Reshaping a nanobody against a bacterial YhcG domain

The surface this nanobody covers is mostly helical, with aromatic and leucine side chains lying alongside lysines and asparagines. It belongs to a bacterial YhcG N-terminal domain-containing protein.

Target sequence: MEIAHISQEYIQAVKDIKSAILKSRYAAAKQANKELLKLYYSVGGYVSAHSRDGYWGSNAIESIAKGLQQELPGLRGFSARNIKNMRMFYEQWSP

Starting nanobody: QVQLQESGGGLVQAGGSLRLSCAGSGRTSSIVLMAWFRQAPGKEREFVSSIIVESGDTVYRDSVKGRFTIARDNAANAVYLQMNSLKPEDTAVYYCAAARLENMETYWGQGTQVTVSS

Here is the predicted structure of the unmutated complex.
């Protein structure tokens, strides 16, 4: 047995609740992106300060990325390449 | 690939106003930050203002606060810079910039000249 239709009264309720759900999901995604941007900028600044003038060895960022994966299994977005991009972003966008 | 195109630059008297526009095209869905930078002859490029795409939060260089306003049109992936009370020291090539979250790369426009005469 299958529900074949929704009454006219419930159709509007479904539309209203769907709209609220999508609005909330969008707002949460926007906030998450804002926090990631802040984090990437901060990581970029930290890496910039420590890697300038050769204080860190040439493999430091690779080692950090590996260590982060070990400490936070399943971590996304913190490959050595992305950490280097975060450094460049900080250096370009900071005053 | 993101392509940025500035417009609205020109010559204006001190105390005057200009409105710069920047339109983005290409792979714009992951742009999280848009900004204006400027570069005067013989000087390094400097930050002017930025806006976080989805939240609308803005940041301004201290020397332009209260005179410049950055705003965004979500539908057009466009950013604007309203420049009021212009001073000769605002003379520069103004560059639009955008950053994508997924790779944290910055994309730059070609620039538009703003000249403020005293």
């Amino acid at each position: 047995m299958e529900i074949a239709h929704i009454s006219q009264e419930y159709i509007q309720a479904v539309k209203d609740i769907k709209s609220a759900i999508l609005k909330s999901r969008y707002a949460a995604a926007k906030q998450a992106n804002k926090e990631l941007l802040k984090l990437y900028y901060s990581v970029g600044g930290y890496v910039s300060a420590h890697s300038r003038d050769g204080y860190w060895g040439s493999n430091a960022i690779e080692s950090i990325a590996k260590g982060l994966q070990q400490e936070l299994p399943g971590l996304r977005g913190f490959s050595a390449r992305n950490i280097k991009n975060m450094r460049m972003f900080y250096e370009q966008w900071s005053p | 690939q993101v392509q940025l195109q500035e417009s609205g630059g020109g010559l204006v008297q001190a105390g005057g106003s200009l409105r710069l526009s920047c339109a983005g095209s290409g792979r714009t869905s992951s742009i999280v930050l848009m900004a204006w930078f400027r570069q005067a002859p013989g000087k390094e490029r400097e930050f002017v203002s930025s806006i976080i795409v989805e939240s609308g939060d803005t940041v301004y260089r201290d020397s332009v606060k209260g005179r410049f306003t950055i705003a965004r049109d979500n539908a057009a992936n466009a950013v604007y810079l309203q420049m009021n009370s212009l001073k000769p020291e605002d003379t520069a090539v103004y560059y639009c910039a955008a950053a994508r979250l997924e790779n944290m790369e910055t994309y730059w426009g070609q620039g538009t000249q703003v000249t403020v005469s005293s």

All structures and binding outcomes here are computed predictions, with nothing measured in the lab. Residues are numbered sequentially along each chain, without an antibody numbering scheme.

In the starting model, the nanobody's CDR1 and CDR3 loops gather around target Phe89 and Trp93. CDR3 also reaches target Tyr40 and Asn85, while CDR2 faces target Lys30 and Lys34. Each mutant is made from, and compared with, the current lead, meaning the best nanobody so far.

What do S55D and N103T do? In CDR2, Ser55 only grazes target Lys34, while Asn103 in CDR3 makes a backbone hydrogen bond to target Asn85.

Prediction: This mutant is expected to bind much more tightly and becomes the current lead. Asp55 forms a salt bridge with Lys34, and Thr103 keeps the backbone bond. Binder Leu101 gains contact with target Leu37 and binder Glu102 a backbone bond to target Asn82, though binder Glu54 loses its own to Lys30. The new charge pair is a plausible contributor, but neither mutation is tested alone.

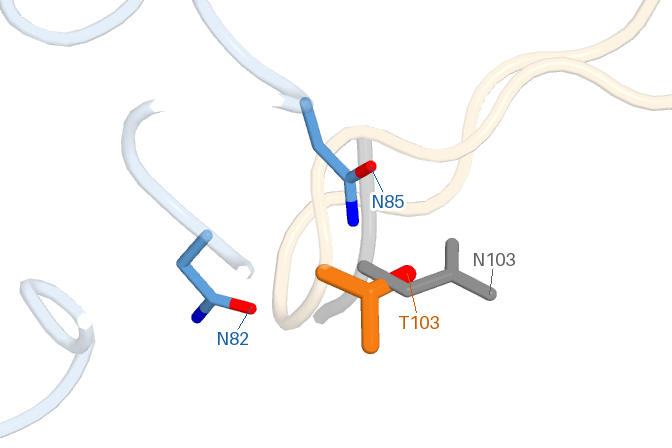
N103T beside target Asn82 and Asn85, with the old side chain gray, the new one orange and target residues blue. In every panel, a dashed line is a polar contact in that particular model; the description keeps to bonds found in a majority of the models.

How about A97I with T106G? Both CDR3 residues rest against target Trp93, and Thr106 also hydrogen-bonds to it.

Prediction: Modelled binding is much weaker, and the nanobody cannot be placed reliably. Isoleucine may crowd the tryptophan, or glycine may cost a useful contact and loosen the loop.

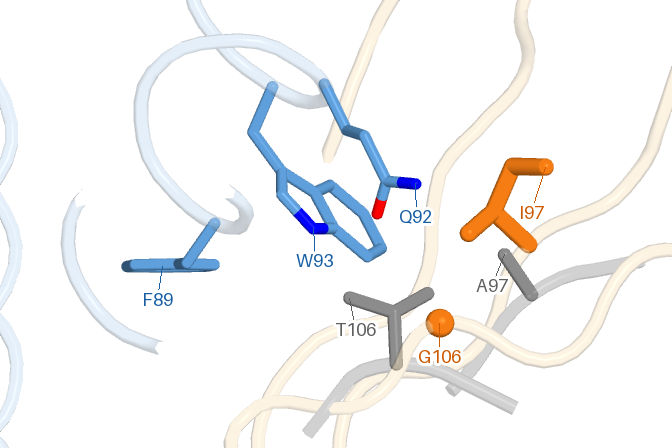
T106G and A97I near target Phe89, Gln92 and Trp93.

What happens with A99L and T106M? Ala99 in CDR3 lies against target Phe89 and Trp93, the same tryptophan that binder Thr106 bonds to.

Prediction: The pair is predicted to bind far more weakly, with no dependable bound structure. Both side chains grow, possibly beyond the room available, and methionine lacks threonine's hydroxyl.

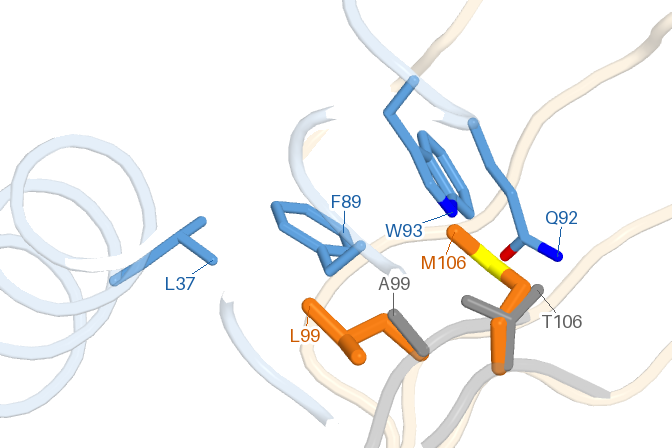
T106M and A99L laid onto the earlier design's pose, with target Leu37, Phe89, Gln92 and Trp93.

What follows from D55H and D57G? Each of these CDR2 aspartates forms a salt bridge with target Lys34.

Prediction: Computed binding weakens sharply. His55 still touches and hydrogen-bonds to Lys34, but Gly57 makes no lasting contact. Binder Glu54 loses its bond to target Asn33, while binder Phe47 picks up target Pro95. Removing both negative charges beside the lysine probably explains the drop.

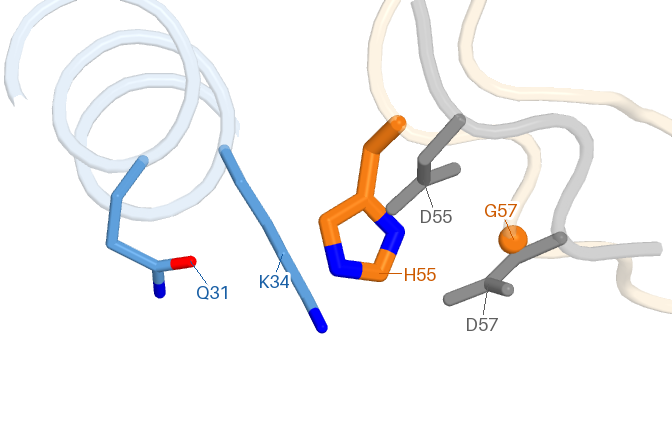
D55H and D57G beside target Gln31 and Lys34.

Does S30G change anything? Ser30 sits in CDR1 and has no consistent contact with the target.

Prediction: The mutant is predicted to bind more tightly, so S30G joins S55D and N103T in the current lead. Gly30 has no consistent contact either, so the interface does not explain the gain. Glycine might let the loop bend more comfortably.

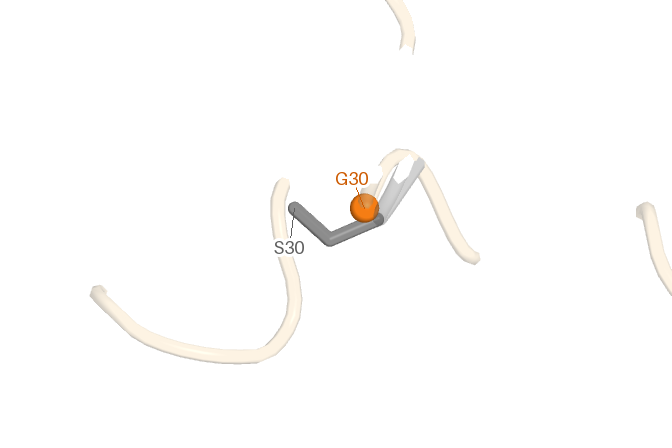
S30G, with no target residue close enough to draw.

What about A35V? Ala35, in CDR1, sets its methyl group against target Trp93.

Prediction: Much weaker binding is expected. Val35 still meets the ring, but binder Thr106 loses its hydrogen bond to Trp93. The branched side chain probably disturbs how the tryptophan sits.

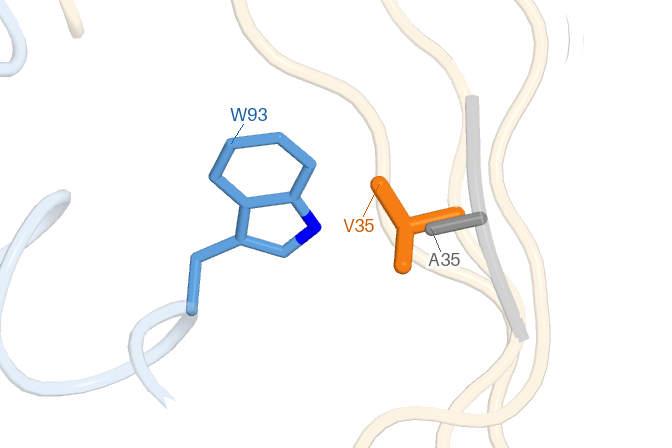
A35V next to target Trp93.

How does A99N fare? The CDR3 alanine it replaces touches target Phe89 and Trp93.

Prediction: Modelled binding is about the same, and the current lead stays. Asn99 touches both rings, suggesting room for a modestly larger side chain, even a polar one.

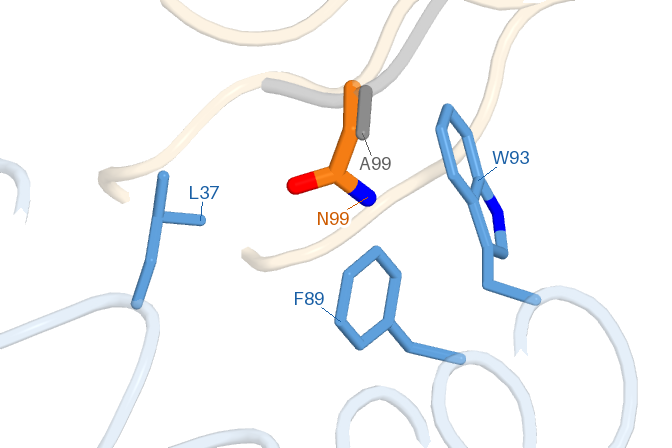
A99N with target Leu37, Phe89 and Trp93.

And A35L? This again replaces the CDR1 alanine lying against target Trp93.

Prediction: It is predicted to bind far more weakly, and no trustworthy complex emerges. Valine and leucine both suit an aromatic neighbor chemically, so size is the likely problem.

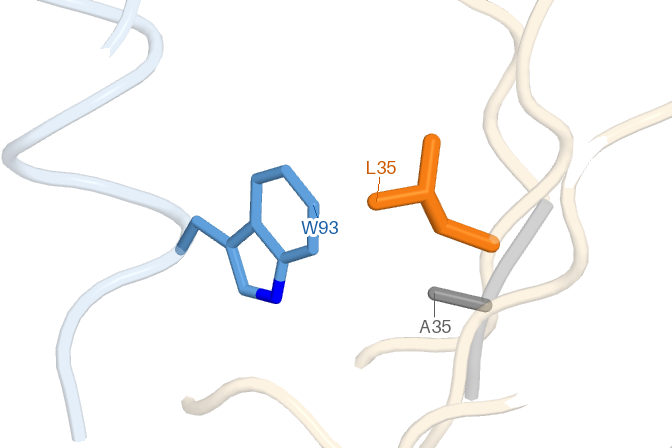
A35L next to target Trp93.

What does S50R do? Ser50, in CDR2, only brushes target Trp93.

Prediction: Computed binding hardly moves, and the mutation is not kept. Arg50 is just as marginal a contact. Binder Asp57 loses its salt bridge to target Lys34, which hints that this bridge is dispensable while Asp55 remains.

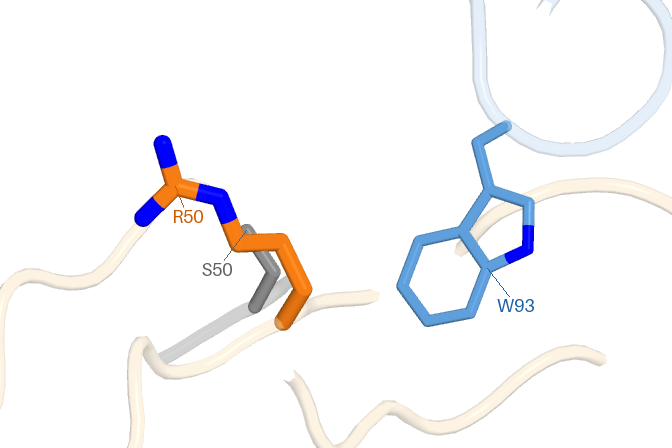
S50R near target Trp93.

What comes of E54R with L101F? Glu54 in CDR2 lies against target Lys30 and hydrogen-bonds to Asn33. Leu101 in CDR3 nestles among target Asn33, Leu36, Leu37 and Tyr40.

Prediction: This mutant is expected to bind much more weakly, and its position on the target is uncertain. Arginine may be repelled by the lysine, the rigid phenyl ring may fit poorly, or both.

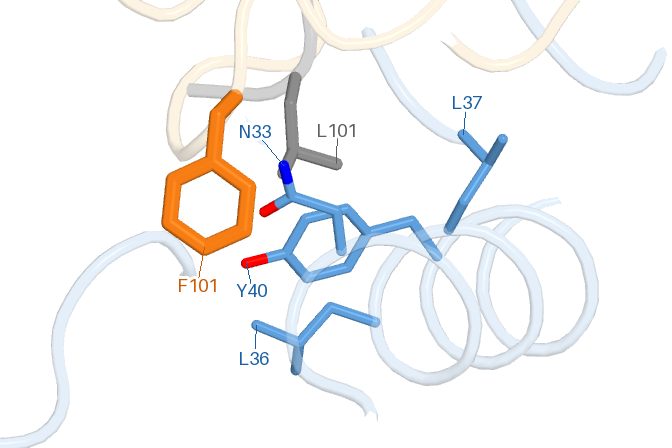
L101F among target Asn33, Leu36, Leu37 and Tyr40.

What is the effect of L33A? In the current lead, Leu33 of CDR1 touches target Leu37, Phe89 and Trp93.

Prediction: Tighter binding is predicted, and L33A is carried forward. Ala33 keeps only Trp93, but binder Phe47 now meets target Trp93 and Pro95, and binder Ser50 settles against Trp93. Binder Asp57 loses its salt bridge, and binder Ala97 its contact with Trp93. The smaller side chain may let the target sit closer to the nanobody's framework.

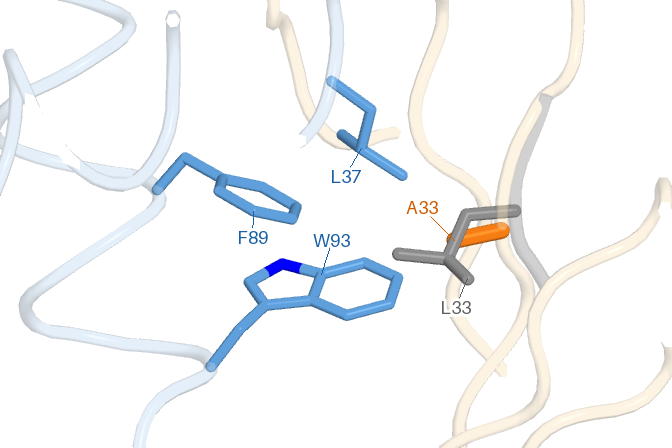
L33A with target Leu37, Phe89 and Trp93.

How do L101Q and E105Y fare together? In CDR3, Leu101 contacts target Asn33, Leu36, Leu37 and Tyr40, while Glu105 forms a salt bridge with target Arg81.

Prediction: Modelled binding falls steeply, leaving no reliable picture of the complex. Glutamine brings a polar group to a largely greasy patch, and tyrosine gives up the charge pair. Either could be responsible.

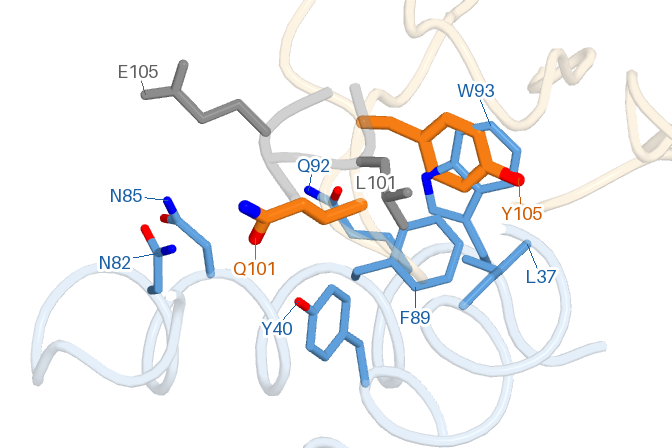
L101Q and E105Y laid onto the earlier design's pose, with target residues including Leu37, Tyr40, Asn82 and Asn85.

What about V59F with M104G? Val59 in CDR2 touches target Pro95. Met104 in CDR3 reaches target Leu37, Tyr40, Asn85, Met86 and Phe89.

Prediction: The mutant is predicted to bind far more weakly and finds no convincing placement. Losing methionine probably empties a hydrophobic pocket, although the bulkier Phe59 may share the blame.

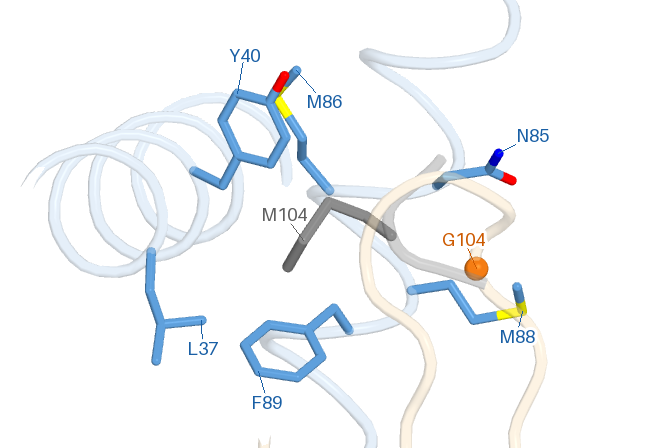
M104G among target Leu37, Tyr40, Asn85, Met86, Met88 and Phe89.

What do A98N and L101R bring? In CDR3, Ala98 scarcely reaches target Trp93, whereas Leu101 lies against target Asn33, Leu36, Leu37 and Tyr40.

Prediction: The pair is expected to bind more weakly. Asn98 stays peripheral, and Arg101 keeps only Asn33, though binder Ile52 and Glu54 gain contacts with target Leu37 and Asn33 respectively. Lost hydrophobic packing at 101 seems the likelier cause, but that mutation is not isolated.

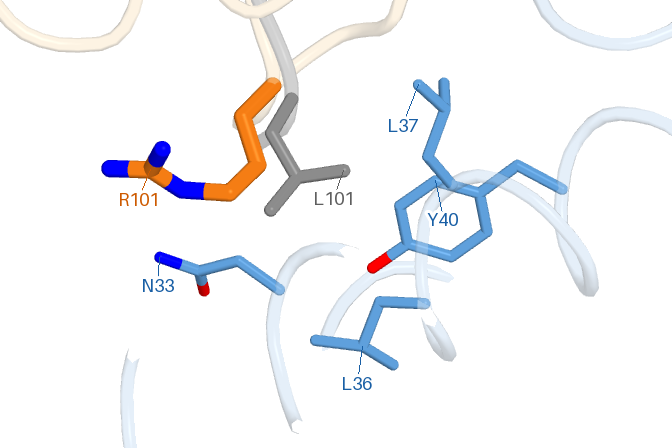
L101R with target Asn33, Leu36, Leu37 and Tyr40.

Where do D55N and A99V leave things? Binder Asp55 has its salt bridge to target Lys34, and binder Ala99 touches target Phe89 and Trp93.

Prediction: Computed binding is essentially unchanged, so neither mutation is kept. Val99 holds both rings, while Asn55 only skims the lysine. Either the salt bridge matters less than it first appeared to, or valine offsets its loss.

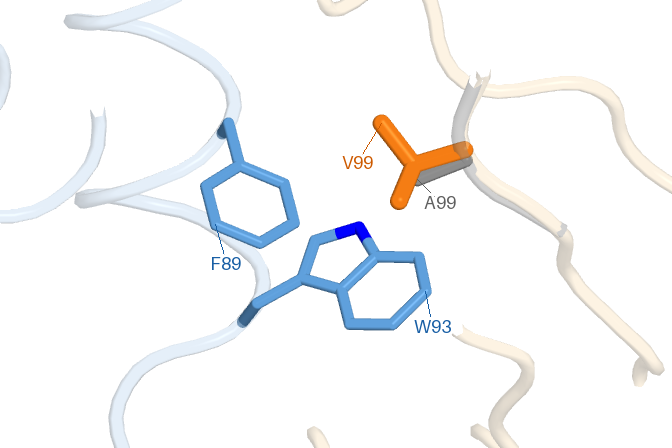
A99V beside target Phe89 and Trp93.

What happens with V59A? Val59, in CDR2, rests on target Pro95.

Prediction: It is predicted to bind about as tightly as the current lead, which stays in place. Ala59 nearly loses the proline, and binder Ile52 gains contact with target Leu37. The valine's contact appears to contribute little.

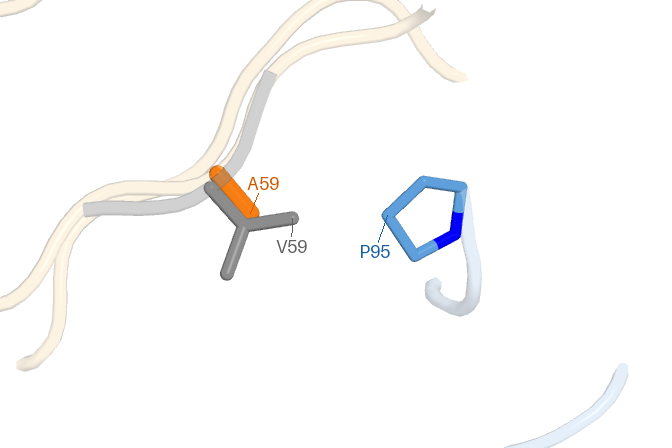
V59A near target Pro95.

The best design overall carries S30G, L33A, S55D and N103T. It is predicted to bind much more tightly than the starting nanobody, and its interface is modelled with confidence.

Final nanobody: QVQLQESGGGLVQAGGSLRLSCAGSGRTSGIVAMAWFRQAPGKEREFVSSIIVEDGDTVYRDSVKGRFTIARDNAANAVYLQMNSLKPEDTAVYYCAAARLETMETYWGQGTQVTVSS

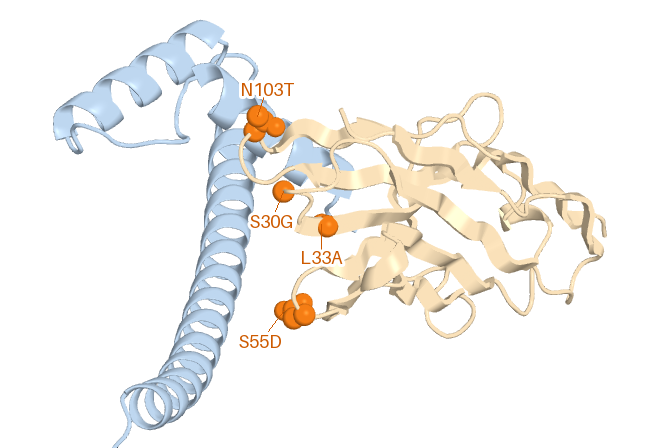
The final complex, with the target pale blue, the binder pale orange and side chains that differ from the start as orange spheres.

So what does this target want? Around target Trp93, the predictions favor small side chains, with the binder's framework Phe37 and Phe47 also meeting the ring. The clearest evidence comes from single mutations: alanine beats leucine at binder position 33, and beats both valine and leucine at 35. Position 99 is more forgiving, accepting asparagine and, in a paired mutant, valine. Away from the interface, glycine is favored at 30.

In CDR3, the predictions favor keeping hydrophobic Leu101 and Met104 against target Leu37 and Tyr40, Thr106 bonded to target Trp93, and Glu105 paired with target Arg81. These lessons come from double mutants, so each residue's share is uncertain. Binder residues 102 and 103 add backbone bonds to target Asn82 and Asn85. In CDR2, some negative charge near target Lys34 appears favored, although neither salt bridge looks essential alone.

The changes to avoid, on these predictions, are crowding the target's tryptophan, stripping out the CDR3 hydrophobic side chains or making them polar, and removing both CDR2 aspartates at once.